A helix that carries acidic and oily side chains next to each other poses an awkward problem for a binder. Covering the oily ones pushes water away, yet a carboxylate that loses its water needs another polar partner. Such a helix, flanked by strands and loops, forms the site on our target, a DUF2969 domain-containing protein from Lactococcus.

The target sequence: MSKKKDTELEIIDTADGAVIKSGKKTIAEIKEKSGNFVIVFSGKEIATVTSFEAALEEAIMAYNLSI

The starting binder, an antibody Fv: VH: QVQLVQSGAEVKKPGSSVKVSCKASGGTFSNVFLHWVRQAPGQGLEWMGIIYPGYGLKYYNQRFKGRVTITADESTSTAYMELSSLRSEDTAVYYCARPASYSVPSYDLDVWGQGTLVTVSS VL: DIVMTQTPLSLSVTPGQPASISCRSSQSLRASEDSSALHWYLQKPGQSPQLLIYEASNRASGVPDRFSGSGSGTDFTLKISRVEAEDVGVYYCMQSKHLPYTFGQGTKLEIK

Here is the predicted structure of the unmutated complex.
């Protein structure tokens, strides 16, 4: 069994982007603004990127560093 | 270089489900987004969804809402796409695709599986 | 969803002559000052798609220099300076600005 199954993440669509959850805990938010995507991690804007998938990559990187 | 090998063609009845596999070899698996794309006969390409295998992080095209499930097994380096409640318009070739490595942008889909024909007929 | 519109839907080209394919998006695909989230794929007969051009103007590895891409915002062009027999197939533009990724309808290139 993979250890990473114990830390599975979910993407939940929102009106202006998405949230990423580990269980019930929100670990990151992605907010679309004027064609860009702002990543909020631990209440702070940590990056702005130009595609949704790049925003997912930024959120995953931030999560990896936090655990 | 990484290669993607898909499961064989299937013939299914309407209302049933299909699960297509996509096995990666010759490269990393868990830290690269893997995409599913389909192509109905004589039609263009349609993006279905992605998975990040390391966290099982998935995003589906809302067009397939509730019918598509994408999963991955890190121990076998294999991704799966399951489509349920099949209809005749789901007849298509289903492809998996990904970047060559984690250092390649995720939109740079330069590695494709050979495709899996799924035929839905009564 | 971002709608991608290709013109023409088919081309018949004499070998050695140029070809040009247009792609328009329903929203700006600008990714940075110098790049756009727009990519070109070729699907040769009986094959899986292959990447030709990424980020509007960059040739993928192994792609001949007779292929070039240009454009920004919502208007993009793929050019083949001298069409060869191996270039036959269907050309697709694809945007990666937003999920879901979306493709143009395809442009079938044939040799006459």
């Amino acid at each position: 069994m993979s250890k990473k199954k114990d830390t599975e993440l979910e993407i939940i669509d929102t009106a202006d982007g998405a949230v990423i959850k580990s269980g019930k805990k929100t670990i990151a938010e992605i907010k679309e603004k004027s064609g860009n995507f702002v990543i909020v991690f631990s209440g702070k804007e940590i990056a702005t990127v130009t595609s949704f998938e790049a925003a997912l990559e930024e959120a995953i990187m931030a999560y990896n560093l936090s655990i | 270089q990484v290669q993607l090998v898909q499961s064989g063609a299937e013939v299914k009845k309407p209302g049933s489900s299909v699960k297509v596999s996509c096995k990666a070899s010759g490269g990393t698996f868990s830290n690269v987004f893997l995409h599913w794309v389909r192509q109905a006969p004589g039609q263009g390409l349609e993006w279905m969804g992605i998975i990040y295998p390391g966290y099982g992080l998935k995003y589906y095209n809302q067009r397939f809402k509730g019918r598509v499930t994408i999963t991955a097994d890190e121990s076998t380096s294999t991704a799966y796409m399951e489509l349920s409640s099949l209809r005749s318009e789901d007849t298509a070739v289903y492809y998996c695709a990904r970047p060559a490595s984690y250092s390649v942008p995720s939109y740079d889909l330069d590695v494709w599986g050979q495709g899996t024909l799924v035929t839905v007929s009564s | 969803d971002i709608v991608m519109t290709q013109t023409p839907l088919s081309l018949s080209v004499t070998p050695g002559q140029p070809a040009s394919i247009s792609c328009r998006s329903s929203q700006s695909l600008r990714a940075s000052e110098d790049s756009s989230a727009l990519h070109w794929y070729l699907q040769k007969p009986g094959q899986s798609p292959q990447l030709l051009i990424y980020e509007a103007s960059n040739r993928a590895s192994g792609v001949p220099d007779r292929f070039s891409g240009s454009g920004s915002g919502t208007d993009f062009t793929l050019k083949i300076s001298r069409v060869e027999a191996e270039d036959v197939g269907v050309y697709y533009c694809m945007q990666s600005k937003h999920l879901p990724y979306t493709f143009g309808q395809g442009t079938k290139l044939e040799i006459k």

All structures and binding effects here come from computation, not measurement. Binder residues carry H: or L: for the heavy or light chain, and target residues have no prefix. Numbering runs sequentially along each chain, without an antibody scheme. Each step modifies the current lead, the best design so far.

We begin in CDR-H2 with H:Y52G, which removes a tyrosine ring resting against I60 on the target helix. The prediction: a far worse binder. The model cannot place this variant reliably. Glycine probably leaves I60 less covered and may also loosen the loop, so the tyrosine stays.

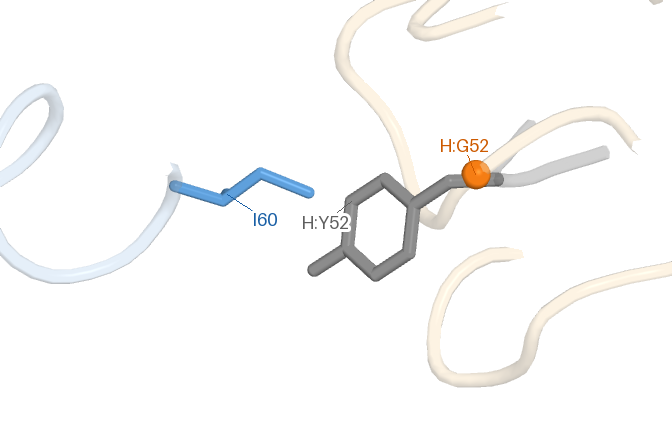
H:Y52G beside target I60, with the old side chain in gray, the new residue in orange and the target in blue. These views use one predicted model apiece and draw its polar contacts as dashes; the description keeps to bonds found in a majority of the models.

The next step pairs H:F33R with L:S96T. The phenylalanine, in CDR-H1, lies across E53, L56, E57 and I60, while the CDR-L3 serine only grazes S51. Against the target, this variant is predicted to perform far worse than the current lead, and no trustworthy complex emerges. Arginine could in principle pair with the glutamates, but it may be a poor replacement for a ring that also covers leucine and isoleucine. The threonine's share of the loss is unknown.

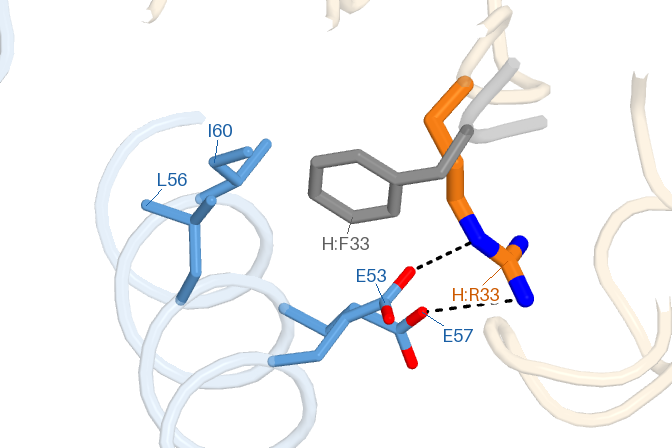
H:F33R with target E53, L56, E57 and I60.

H:S106N and L:Y101F alter residues in CDR-H3 and CDR-L3 that each hydrogen-bond to E53. Set against the current lead, the variant is expected to be a weaker binder. Its position on the target is uncertain, but phenylalanine lacks tyrosine's hydroxyl, and asparagine holds its donor farther out than serine does. Either change could leave E53 less well paired.

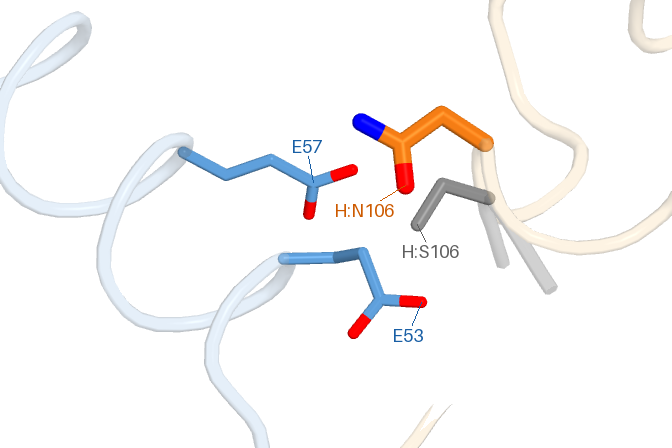
H:S106N near target E53 and E57.

Now take H:S30W with L:K97S. The CDR-H1 serine has no lasting contact with the target, whereas the CDR-L3 lysine hydrogen-bonds to the backbone of G35 and T50 and leans on T50. The computed result: a worse binder. There is no dependable structure to inspect. Serine is probably too short to reach across those target loops, though the bulky tryptophan could contribute too. The starting design remains the current lead.

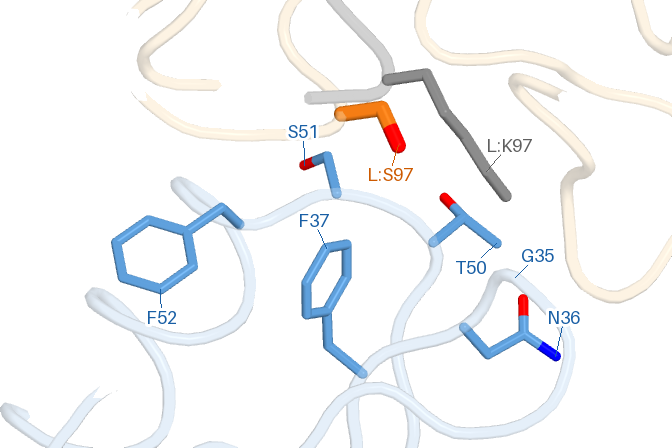
L:K97S among target G35, N36, F37, T50, S51 and F52.

Back in CDR-H2, H:L57M replaces a leucine touching L9, E10, I11 and I60, and H:Y59L replaces a tyrosine lying against I11 and D13. This variant is predicted to perform better than the current lead, and both substitutions are carried forward.

The methionine contacts L9, I11, L56 and I60, and the new leucine meets I11 and F52. Both positions thus trade an acidic neighbor for a hydrophobic one. Better nonpolar packing between strand and helix plausibly outweighs the loss of a hydrogen bond from H:Q62 to D13, although neither substitution can be credited alone.

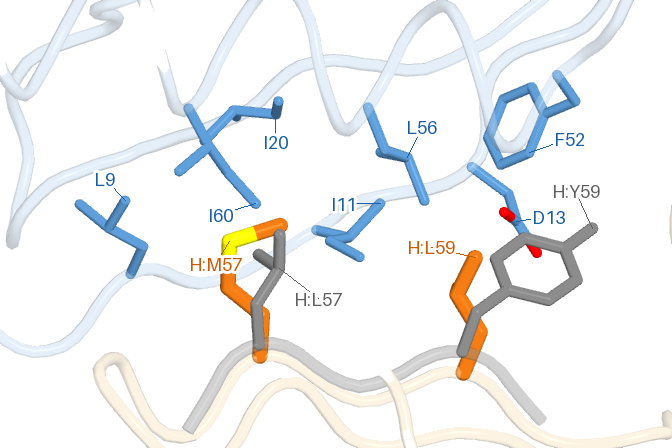
H:L57M and H:Y59L with target L9, I11, D13, F52, L56 and I60.

L:K97R and L:Y101W enlarge two CDR-L3 side chains. The lysine hydrogen-bonds to the backbone of G35 and T50, its own backbone pairs with that of F52, and the tyrosine bonds to E53. Compared with the current lead, the variant is modelled as a much weaker binder, with no well-defined way of sitting on the target. Both replacements can still donate hydrogen bonds, which suggests that size or donor geometry matters at one or both positions.

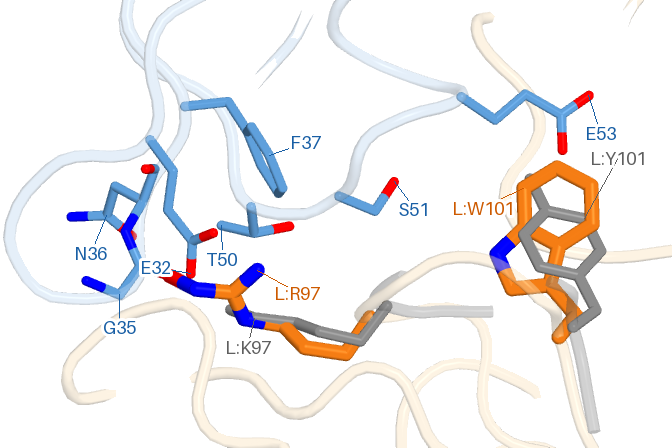
L:K97R and L:Y101W with nearby target residues, including G35, T50 and E53.

H:D108P changes a CDR-H3 aspartate that makes no consistent contact with the target. The prediction: a better binder, which becomes the current lead. The proline stays clear of the target too, but its neighbor H:Y107 now settles against E53 and A54. Proline may hold the loop in a useful shape, and removing a negative charge may ease the approach to an acidic helix. Either way, the benefit appears to be indirect.

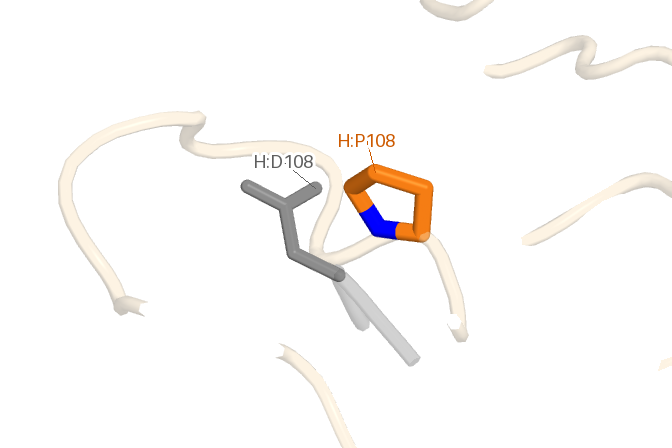
H:D108P, with no target residue near enough to be drawn.

H:Y55I exchanges a CDR-H2 tyrosine that touches L9, I60, Y63 and N64, hydrogen-bonds to N64, and pairs its backbone with that of L9. Against the target, the variant is expected to perform far worse than the current lead. Isoleucine retains only the packing against L9 and I60. Being hydrophobic seems insufficient here, since the short, branched side chain has neither the ring's reach nor its polar tip.

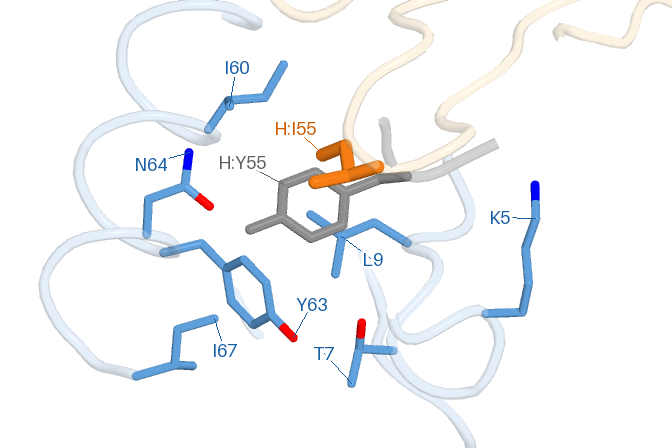
H:Y55I with surrounding target residues, including L9, I60, Y63 and N64.

H:Y102P replaces a CDR-H3 tyrosine resting on E57, while L:Y101D replaces the one bonded to E53. Set against the current lead, this variant is a far weaker binder in the model. The proline loses steady contact, and the aspartate puts a negative charge next to E53. Elsewhere, H:Y107 lets go of A54 and L:K97 loses its bond to T50. Charge repulsion is a likely contributor, though this step cannot separate it from the effect of the proline.

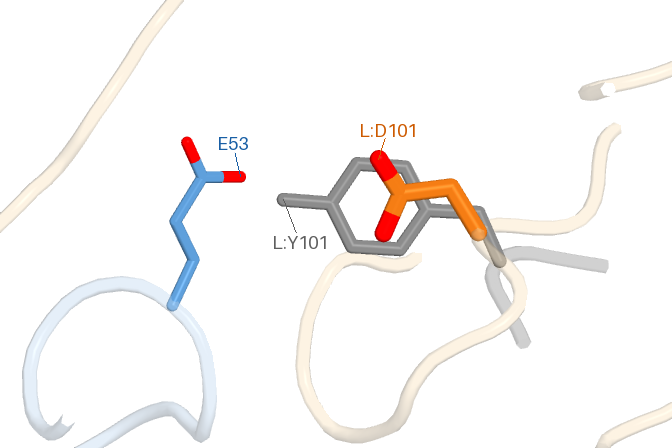
L:Y101D and target E53.

The same tyrosines, still facing E57 and E53 respectively, next undergo H:Y102H and L:Y101R. The computed result: a better binder, and the pair joins the current lead.

The histidine lies against E57 and hydrogen-bonds to it, the arginine forms a salt bridge with E53, and H:Y107 gains a hydrogen bond to E57. L:A31 slips away from T50. The pair probably helps by giving the glutamates better partners, which fits the opposite outcome when aspartate faces E53.

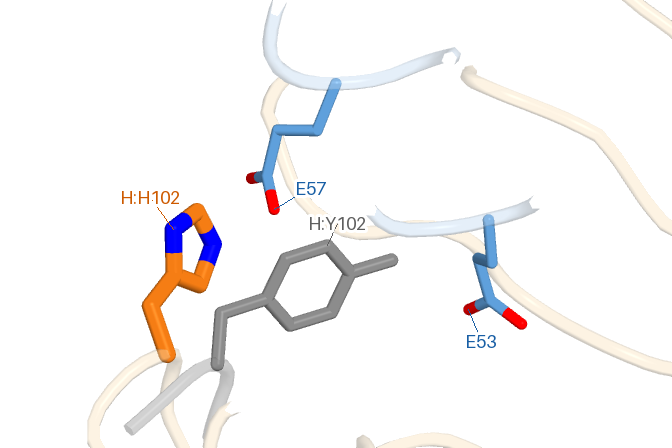
H:Y102H with target E53 and E57.

H:H102P then removes the histidine bonded to E57, while L:A31L enlarges a CDR-L1 alanine that just brushes T50. The variant is predicted to perform on par with the current lead, which is retained. Leucine now sits against T50, proline hardly reaches E57, and H:F33 loses touch with I60. The gains and losses may cancel, or both positions may be tolerant. Since proline is accommodated here, suspicion for the earlier large loss falls more on L:Y101D.

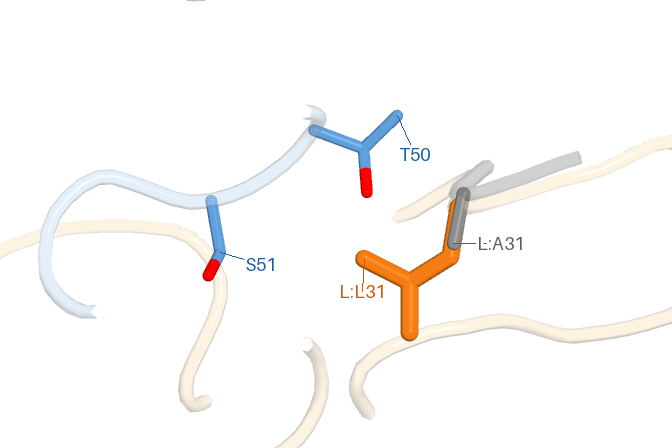
L:A31L beside target T50 and S51.

H:F33Y adds a hydroxyl to the ring spanning E53, L56, E57 and I60. With it comes H:Y107D, at a tyrosine that covers E53, A54 and E57 and hydrogen-bonds to E57. Relative to the current lead, the variant is expected to be a much weaker binder. The model finds no convincing placement, so the cause is uncertain. Aspartate could repel the glutamates, and the added hydroxyl may lack room against the helix.

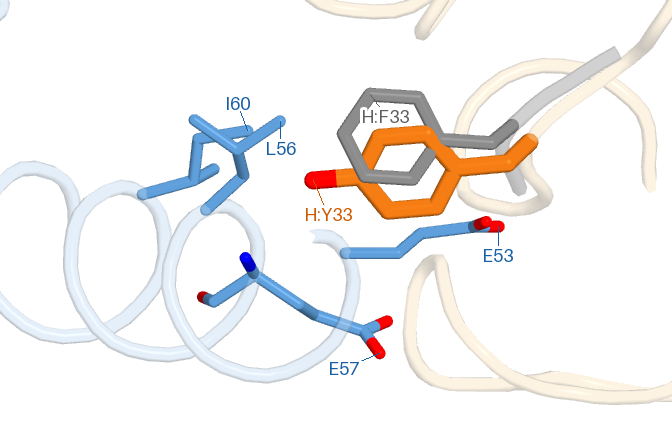
H:F33Y laid onto the earlier design's pose, with target E53, L56, E57 and I60.

H:F33W puts a larger ring at that same helix-facing position, alongside H:G56P at a CDR-H2 glycine that skims L9. The prediction: a worse binder. Tryptophan keeps E53, L56 and I60 but drops E57. Proline touches E8 and makes a backbone hydrogen bond with L9, while H:Y55 loses its own backbone bond to L9 and its packing against N64. New contacts from H:Y55 to K5 and H:M57 to I20 apparently do not compensate. Either the larger ring or a reshaped loop could be responsible.

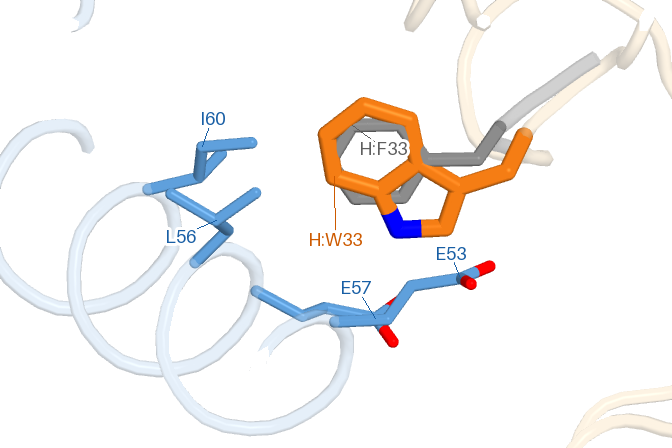
H:F33W with target E53, L56, E57 and I60.

H:Y55M replaces the tyrosine that engages L9, I60, Y63 and N64, and H:M57I replaces the methionine nestled among L9, I11, L56 and I60. Against the target, this variant is computed to perform far worse than the current lead. H:M55 touches only L9 and Y63, without the tyrosine's hydrogen bonds, and H:I57 misses L56, although H:K58 gains a salt bridge to E8. Given the result for H:Y55I, losing the tyrosine is a plausible cause, and the shorter isoleucine may add to it.

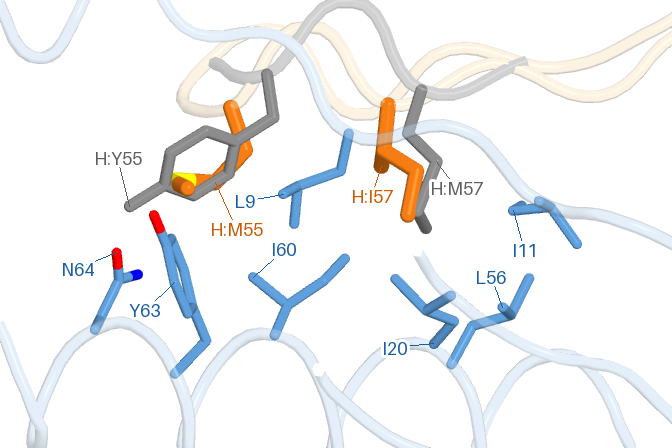
H:Y55M and H:M57I with target L9, I11, L56, I60, Y63 and N64.

H:P99R introduces a positive charge at a CDR-H3 proline that has no regular contact with the target. Set against the current lead, the variant is predicted to be a roughly equivalent binder, and it is not adopted. The arginine forms a salt bridge with E57, but H:H102 loses its hydrogen bond to that glutamate and L:K97 no longer rests on T50. The new partner for E57 may simply displace an existing one.

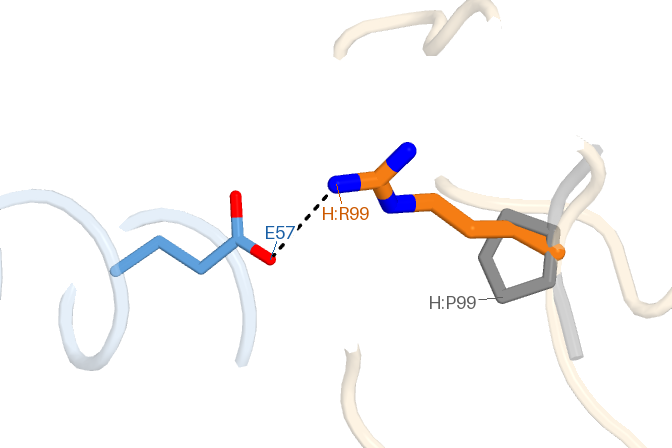
H:P99R and target E57.

The best design overall carries H:L57M, H:Y59L, H:Y102H, H:D108P and L:Y101R. It is predicted to bind far better than the starting design, and its interface is modelled with confidence.

Its sequence: VH: QVQLVQSGAEVKKPGSSVKVSCKASGGTFSNVFLHWVRQAPGQGLEWMGIIYPGYGMKLYNQRFKGRVTITADESTSTAYMELSSLRSEDTAVYYCARPASHSVPSYPLDVWGQGTLVTVSS VL: DIVMTQTPLSLSVTPGQPASISCRSSQSLRASEDSSALHWYLQKPGQSPQLLIYEASNRASGVPDRFSGSGSGTDFTLKISRVEAEDVGVYYCMQSKHLPRTFGQGTKLEIK

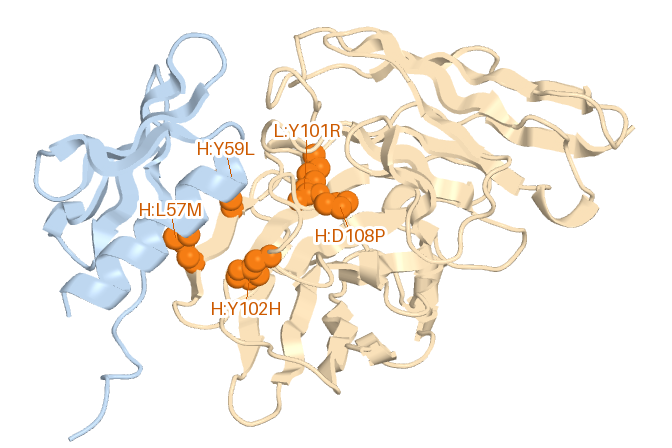
The whole final complex, with the target in pale blue, the binder in pale orange and the side chains that differ from the start as orange spheres.

So what does this target want? Over the hydrophobic patch around L9, I11, L56 and I60, the predictions favor aromatic rings supported by aliphatic side chains. The clearest cases are H:Y52 on I60 and H:Y55, which also reaches Y63 and bonds to N64, since a lone substitution at either brings a large predicted loss. H:M57 and H:L59 are favored as a pair. H:F33 spans the helix's oily and acidic residues, and every variant replacing it fares worse, though each also carries another substitution.

At the glutamates, the predictions favor positive charge and well-placed hydrogen-bond donors: L:R101 and H:H35 for E53, and H:Y107 and the more replaceable H:H102 for E57. Proline at H:108 appears to help from outside the interface. Toward the target's loops and strands, the favored design keeps L:K97 bonded to the backbone of G35 and T50, L:H98 bonded to E32, and L:L99 against F52.

The predictions argue against acidic side chains facing E53 or E57, and against trading H:Y52 or H:Y55 for smaller, nonaromatic residues. They also suggest judging any new salt bridge together with the contacts that disappear when it forms.